The nanobody covered a largely helical surface on a DNA alkylation repair protein from the Terrabacteria group. This surface comprised a hydrophobic stretch at the start of the target chain and neighbouring helices bearing aromatic and charged side chains. No assay was involved: all structures were modelled, and every outcome was a computed judgement of the interface.

Target sequence: MPYIVGGYLFDKPRDVLYDLARSQNLWERRTAIVSTAYFIKQGDVADTFTIAEMLLNDDHDLIHKALGGWLREAGKKDQQELLRFLDLHAATMPRTALRYAIEHLDKAQRDHYRGMKQAM

Starting nanobody sequence: EVQLVESGGGLVQPGGSLRLSCAASGGTIGSYEVGWFRQAPGKEREFVAAIDVSEGETAYADSVKGRFTISADNSKNTAYLQMNSLKPEDTAVYYCAKADDDFNIDWGQGTLVTVSS

In silico complex, binder last:
Amino acid sequence: MPYIVGGYLFDKPRDVLYDLARSQNLWERRTAIVSTAYFIKQGDVADTFTIAEMLLNDDHDLIHKALGGWLREAGKKDQQELLRFLDLHAATMPRTALRYAIEHLDKAQRDHYRGMKQAM
Amino acid sequence: EVQLVESGGGLVQPGGSLRLSCAASGGTIGSYEVGWFRQAPGKEREFVAAIDVSEGETAYADSVKGRFTISADNSKNTAYLQMNSLKPEDTAVYYCAKADDDFNIDWGQGTLVTVSS
Repeated sequence: MPYIVGGYLFDKPRDVLYDLARSQNLWERRTAIVSTAYFIKQGDVADTFTIAEMLLNDDHDLIHKALGGWLREAGKKDQQELLRFLDLHAATMPRTALRYAIEHLDKAQRDHYRGMKQAM
Repeated sequence: EVQLVESGGGLVQPGGSLRLSCAASGGTIGSYEVGWFRQAPGKEREFVAAIDVSEGETAYADSVKGRFTISADNSKNTAYLQMNSLKPEDTAVYYCAKADDDFNIDWGQGTLVTVSS
């Protein structure tokens, strides 16, 4: 649902995305992260990383794929913020989400974050 | 161009039900995301519900969960908002809107819902 929700919220308070991210409904949690797509296109990645952090412990594979895909897209706009996120979370985040998020990083970086599993 | 016309608004008592319709013309709704929004007097327009018409995925604002249901019928080129257990706080002009993959939102003209004793 990135187009109607994300398009609407671009120039408005975005509190509804954070409500959706906390929802008991899987599809609403997915809507929260995918609706940041338009913000990313406009260079605004902050909500993507904040919502991704809220969803890291979600158990559903559809959430893991959405997280990884949109972390990757946000990283294309701001790689330093992606690297900071991965430094904090790569060891414990879902492996599917990690695999997607690092897809466009160089080989040394991909090997580094892939190897961080349960490093703590 | 696709045009949206809302209908089904009116006066209803608290606890009552209404079904709003959003009929599209000049194109099909099957390729769009469709949403319902509302604006109460003196307040900002707010999100109510949305549906991805092709996939059937839905999302709701917290204030309407469990009471409102969004749906679409492609054969009738119409989206619906079923509103149950209505409260005075639901009083607003309700707007249907659509968006496609370029993030442009097209709005209907609105239909008034008044929930009052």

Numbering runs sequentially along each chain, without an antibody numbering scheme. In the starting design, the binder's E33 hydrogen-bonded to the backbone of target Y3 and I4, while CDR3 lay against Y3, I4, G7, Y8 and Y38. The binder's framework also took part, with F37 and W107 meeting target Y8 and K65 forming a salt bridge with target E28. Each variant was compared with the baseline, the best design up to that point.

## Variant 1: position 103

Mutation of F to Y at position 103, in CDR3, ranked higher than the starting design and gave a new baseline. The phenylalanine had rested against target Y3 and Y38. Tyrosine kept those contacts and also reached K41. Its hydroxyl probably suited the polar edge of this aromatic patch, although no new hydrogen bond was identified.

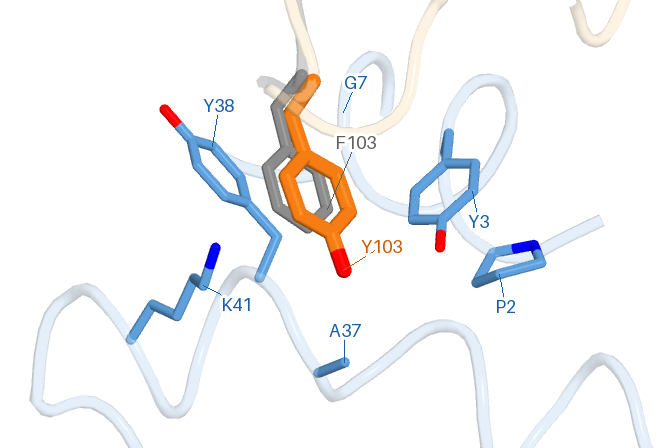
F to Y at position 103 near target Y3, Y38 and K41, with the old side chain gray, the new one orange and target residues blue. The close-ups each come from a single predicted structure, whose polar contacts are dashed; the text follows the consensus of the predictions, so the two can differ.

## Variant 2: positions 50 and 105

Combining A to M at position 50 (CDR2) with I to R at position 105 (CDR3) was predicted to be severely damaging, and the baseline stood. A50 had touched target M1, and I105 had lain against I4, G7 and Y8. The variant could not be placed reliably on the target. Crowding at 50 or a charge in the nonpolar contact at 105 could each have been responsible.

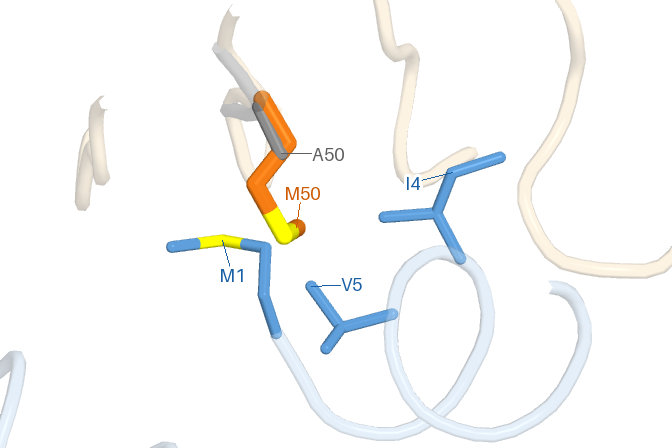
A to M at position 50, laid onto the earlier design's pose, with target M1, I4 and V5.

## Variant 3: position 35

The variant with G to A at position 35, in CDR1, ranked far lower and was discarded. The glycine had only grazed target I4, yet adding a methyl group left no dependable model of the complex. Glycine may have been leaving room for I4, or permitting a local structure that alanine disturbed.

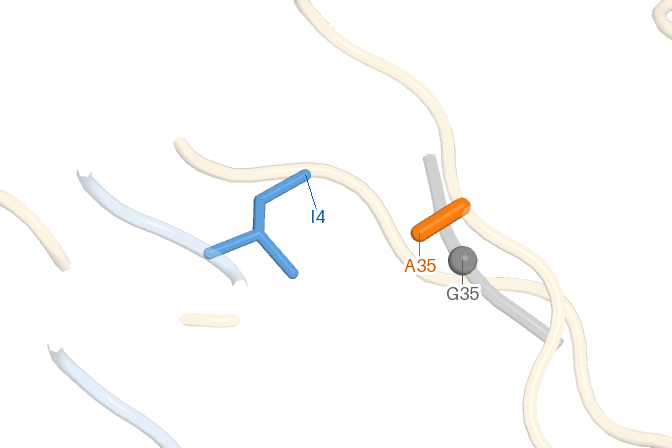
G to A at position 35, beside target I4.

## Variant 4: positions 52 and 105

Together, D to Y at position 52 (CDR2) and I to M at position 105 (CDR3) were predicted to be strongly deleterious, and neither was kept. D52 had been in marginal contact with target M1, while I105 fitted against I4, G7 and Y8. No convincing complex emerged. Methionine preserved hydrophobicity but lacked isoleucine's branched shape, and tyrosine added bulk; their effects could not be separated.

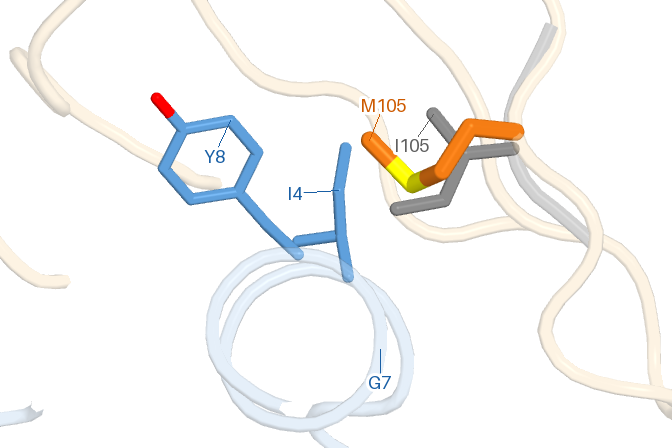
I to M at position 105, with target I4, G7 and Y8.

## Variant 5: position 35

Changing G to L at position 35 ranked far below the baseline, which was retained. Leucine might have filled a cavity beside target I4, had there been one, but the binder's placement became uncertain, as it had with alanine. The two results suggested that this CDR1 site had little room for a side chain.

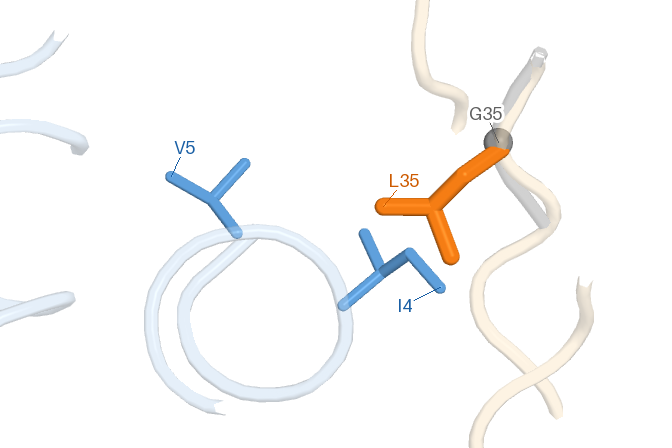
G to L at position 35, laid onto the earlier design's pose, with target I4 and V5.

## Variant 6: positions 33 and 103

The pairing of E to Y at position 33 (CDR1) and Y to F at position 103 (CDR3) was predicted to be highly damaging and was dropped. E33 had contacted target M1 and hydrogen-bonded to the backbone of Y3 and I4, while Y103 met Y3, Y38 and K41. The variant had no reliable binding orientation. Since the starting design had formed an interface with F103, suspicion fell mainly on the loss of the glutamate.

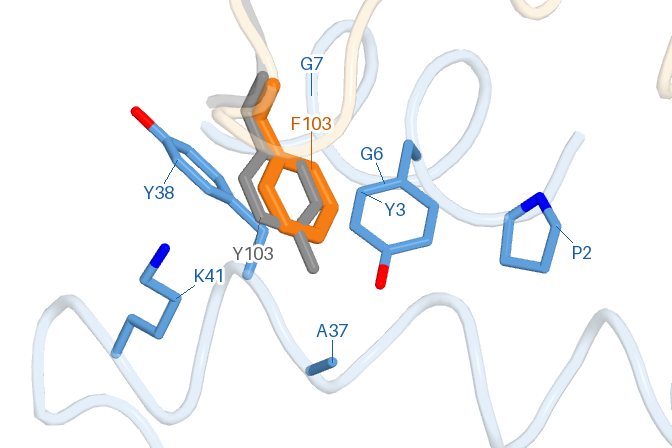
Y to F at position 103, with target Y3, Y38 and K41 among the surrounding residues.

## Variant 7: positions 50 and 101

With A to E at position 50 (CDR2) and D to G at position 101 (CDR3), the design ranked much lower, leaving the baseline unchanged. Residue 50 shifted its contact from target M1 to V5, residue 101 nearly lost Y3, and the binder's I105 lost I4. This happened even as binder D52 gained a hydrogen bond to the M1 backbone and E57 a salt bridge with target R30. A carboxylate against valine and weaker packing were both plausible costs.

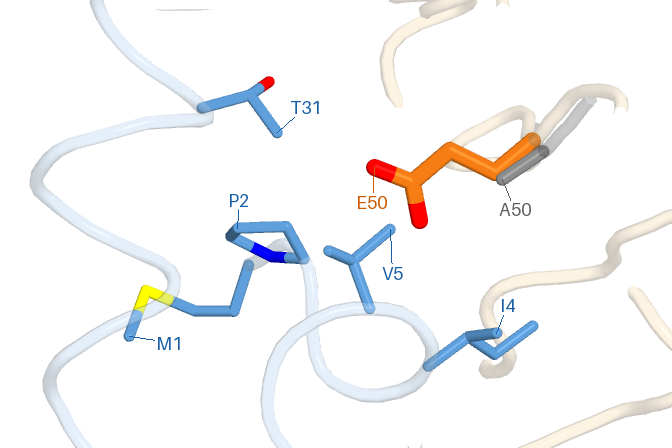
A to E at position 50, with target M1, P2, I4, V5 and T31.

## Variant 8: position 97

Mutation of A to R at position 97, at the base of CDR3, was predicted to be very deleterious and was not adopted. Alanine had lightly brushed target I4; with arginine, the complex could not be modelled with confidence. A long, charged side chain was probably hard to accommodate so near the hydrophobic centre of the interface.

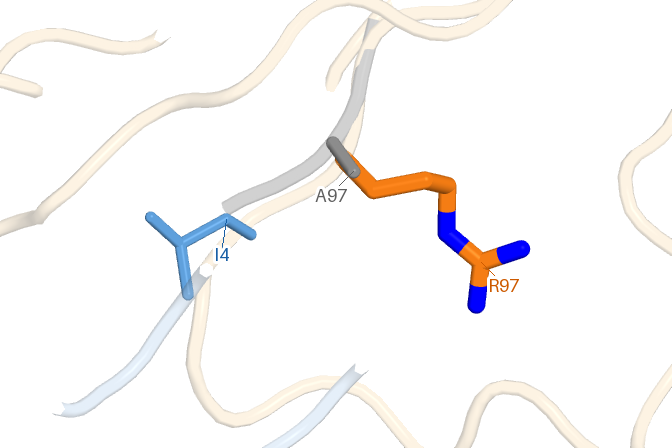
A to R at position 97, laid onto the earlier design's pose, beside target I4.

## Variant 9: position 103

Substituting Y to I at position 103 ranked far lower, so tyrosine stayed. The CDR3 ring had lain against target Y3, Y38 and K41, whereas isoleucine yielded no trustworthy arrangement of the two proteins. Hydrophobicity alone seemed insufficient here, perhaps because a short, branched side chain could not replace a flat aromatic face.

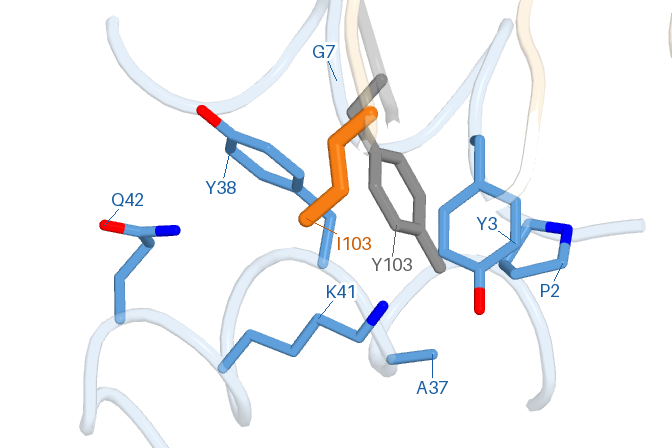
Y to I at position 103, near target Y3, Y38, K41 and Q42.

## Variant 10: position 100

A large drop in rank followed D to W at position 100, in CDR3, and the mutation was rejected. The aspartate had scarcely touched target Y3, yet the tryptophan variant had no well-defined position on the target. The contacts did not explain this; an altered loop conformation was one possibility.

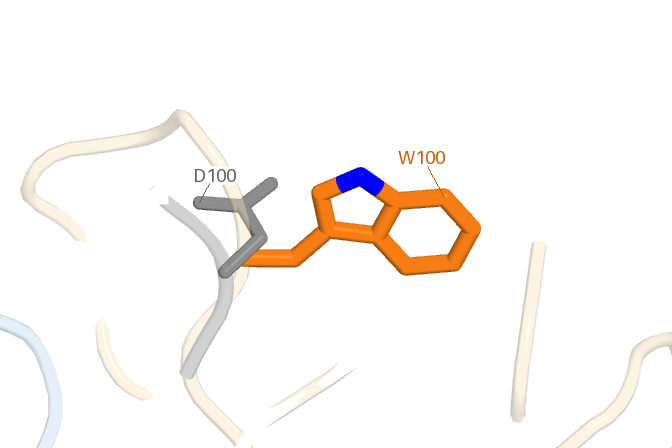
D to W at position 100, with no target residue close enough to be drawn.

## Variant 11: position 50

Mutation of A to G at position 50, in CDR2, ranked lower and was not carried forward. Alanine's contact with target M1 dwindled to a slight touch. Elsewhere, binder F47 lost target V16 and I105 lost I4, although E57 gained a salt bridge with R30. The methyl group apparently helped to seat the surrounding hydrophobic contacts.

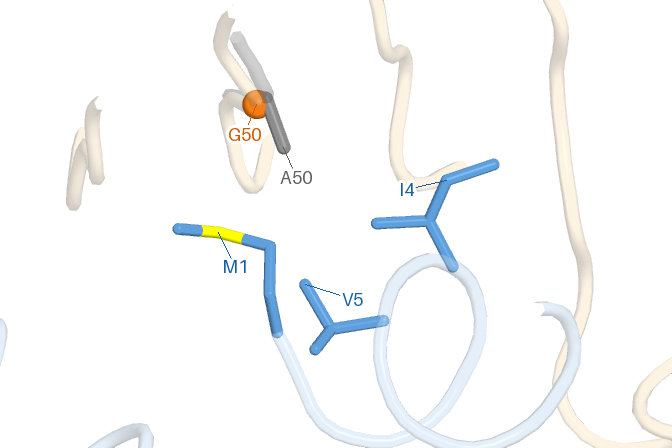
A to G at position 50, with target M1, I4 and V5.

## Variant 12: positions 57 and 101

The combination of E to K at position 57 (CDR2) and D to H at position 101 (CDR3) was predicted to be beneficial, and both entered the baseline. Residue 57 kept its contact with target W27 but lost M1, and residue 101 remained against Y3. Removing an acid near target E28 may have helped, as may placing a histidine ring beside Y3. Neither mutation could be credited individually.

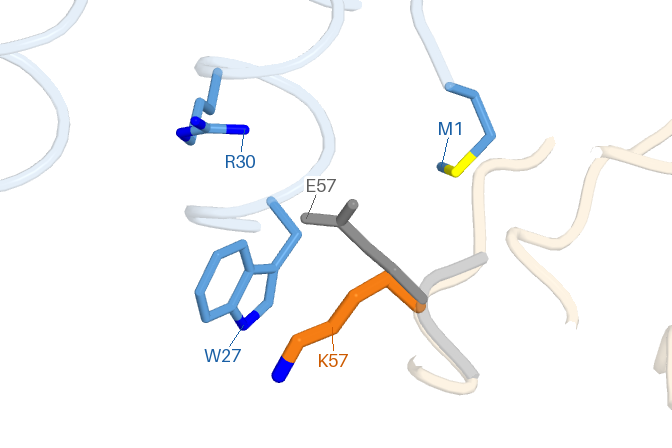
E to K at position 57, with target M1, W27 and R30.

## Variant 13: position 99

Changing A to K at position 99, in CDR3, was predicted to be severely deleterious, and alanine was retained. It had nestled against target Y3 and I4, and with lysine no credible complex was obtained. This close, nonpolar contact probably offered neither space for the longer chain nor a partner for its charge.

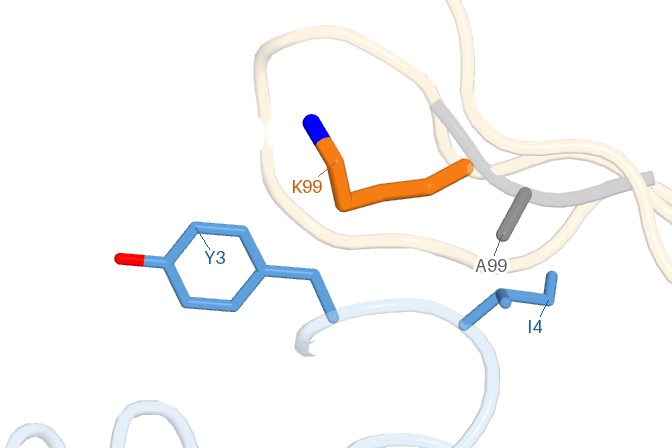
A to K at position 99, beside target Y3 and I4.

## Variant 14: position 33

The variant carrying E to S at position 33, in CDR1, ranked far lower and was set aside. Serine still touched target I4 and hydrogen-bonded to the backbone of M1, but glutamate's bonds to the Y3 and I4 backbone were gone. Exposed amide groups at the start of a helix commonly favor a carboxylate, which could explain why neither a small nor an aromatic hydroxyl-bearing residue had served in its place.

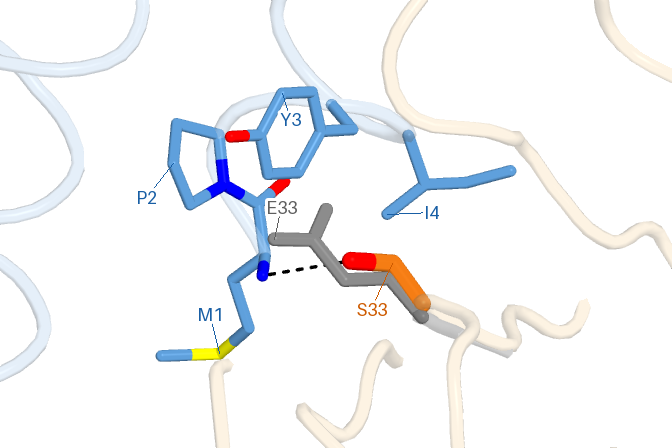
E to S at position 33, with target M1, P2, Y3 and I4.

## Variant 15: positions 99 and 101

Two CDR3 mutations, A to G at position 99 and H to L at position 101, together ranked lower, and the baseline held. Glycine lost target Y3 and barely reached I4, while leucine maintained residue 101's contact with Y3. Binder E33 gained a hydrogen bond to the M1 backbone. The missing methyl group was a plausible cause, but the leucine could also have contributed.

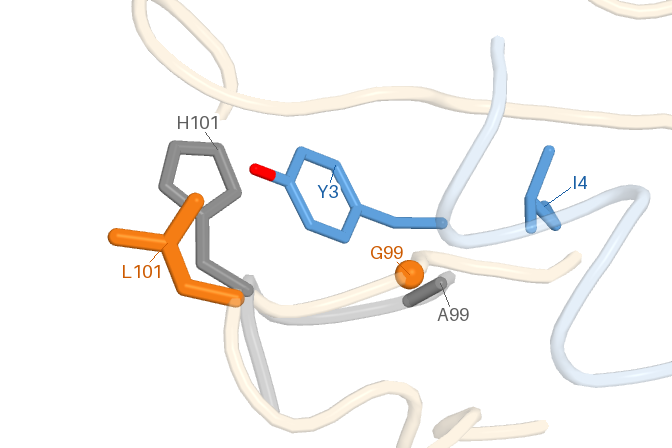
A to G at position 99 and H to L at position 101, with target Y3 and I4.

## Variant 16: positions 98 and 103

Introducing K to I at position 98 and Y to M at position 103, both in CDR3, was predicted to be highly damaging, so neither was kept. Residue 98 only skimmed target I4 before and after, and methionine met the same Y3, G7 and Y38 as tyrosine did in this baseline. The contacts therefore offered no explanation. Loss of the ring was consistent with the isoleucine result at 103, but an effect of I98 could not be excluded.

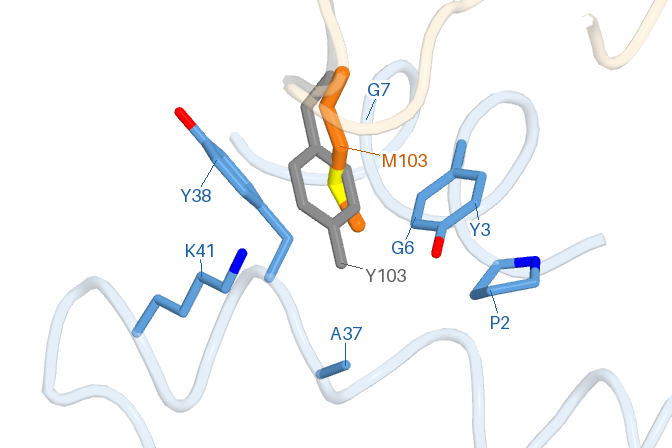
Y to M at position 103, with target Y3, G7 and Y38 among the surrounding residues.

## Variant 17: position 57

Mutation of K to I at position 57, in CDR2, was predicted to be advantageous and became the baseline. Both side chains rested against target W27. Isoleucine probably offered the indole a better nonpolar partner, and it removed a positive charge from the vicinity of target R30.

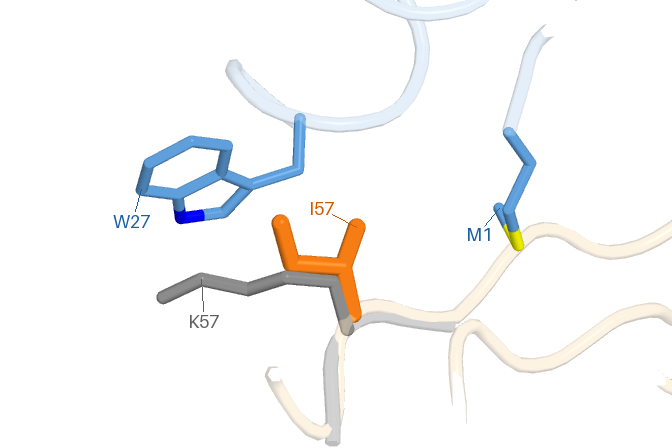
K to I at position 57, with target M1 and W27.

## The resulting design

The best design was variant 17, which differed from the start by I57, H101 and Y103. It ranked far higher than the starting nanobody, and its interface was predicted with confidence.

Final nanobody sequence: EVQLVESGGGLVQPGGSLRLSCAASGGTIGSYEVGWFRQAPGKEREFVAAIDVSEGITAYADSVKGRFTISADNSKNTAYLQMNSLKPEDTAVYYCAKADHDYNIDWGQGTLVTVSS

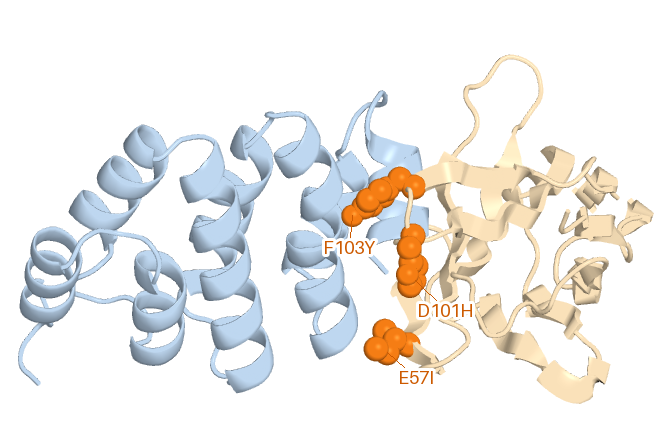
The whole final complex, with the target pale blue, the binder pale orange and the side chains that differ from the start as orange spheres.

## What the predictions favored

The interface centred on target M1, Y3, I4 and Y8. The predictions favored glutamate at binder position 33 to hydrogen-bond with the target backbone, and small residues around it: glycine at 35 and alanine at 50, 97 and 99. Larger or charged replacements fared badly, and glycine at 50 appeared too small.

Farther out, they favored an aromatic ring at 103, preferably tyrosine, against target Y3 and Y38, and a hydrophobic isoleucine at 57 against W27. Histidine at 101 and isoleucine at 105 belonged to the best design, though neither was tested in isolation. Binder F37, F47 and W107 supplied further hydrophobic contacts, and R45, Y60 and K65 polar ones, but these framework positions were never varied. The changes to avoid were crowding target I4, placing charge against nonpolar residues, putting tryptophan at 100, and giving up either the carboxylate at 33 or the ring at 103.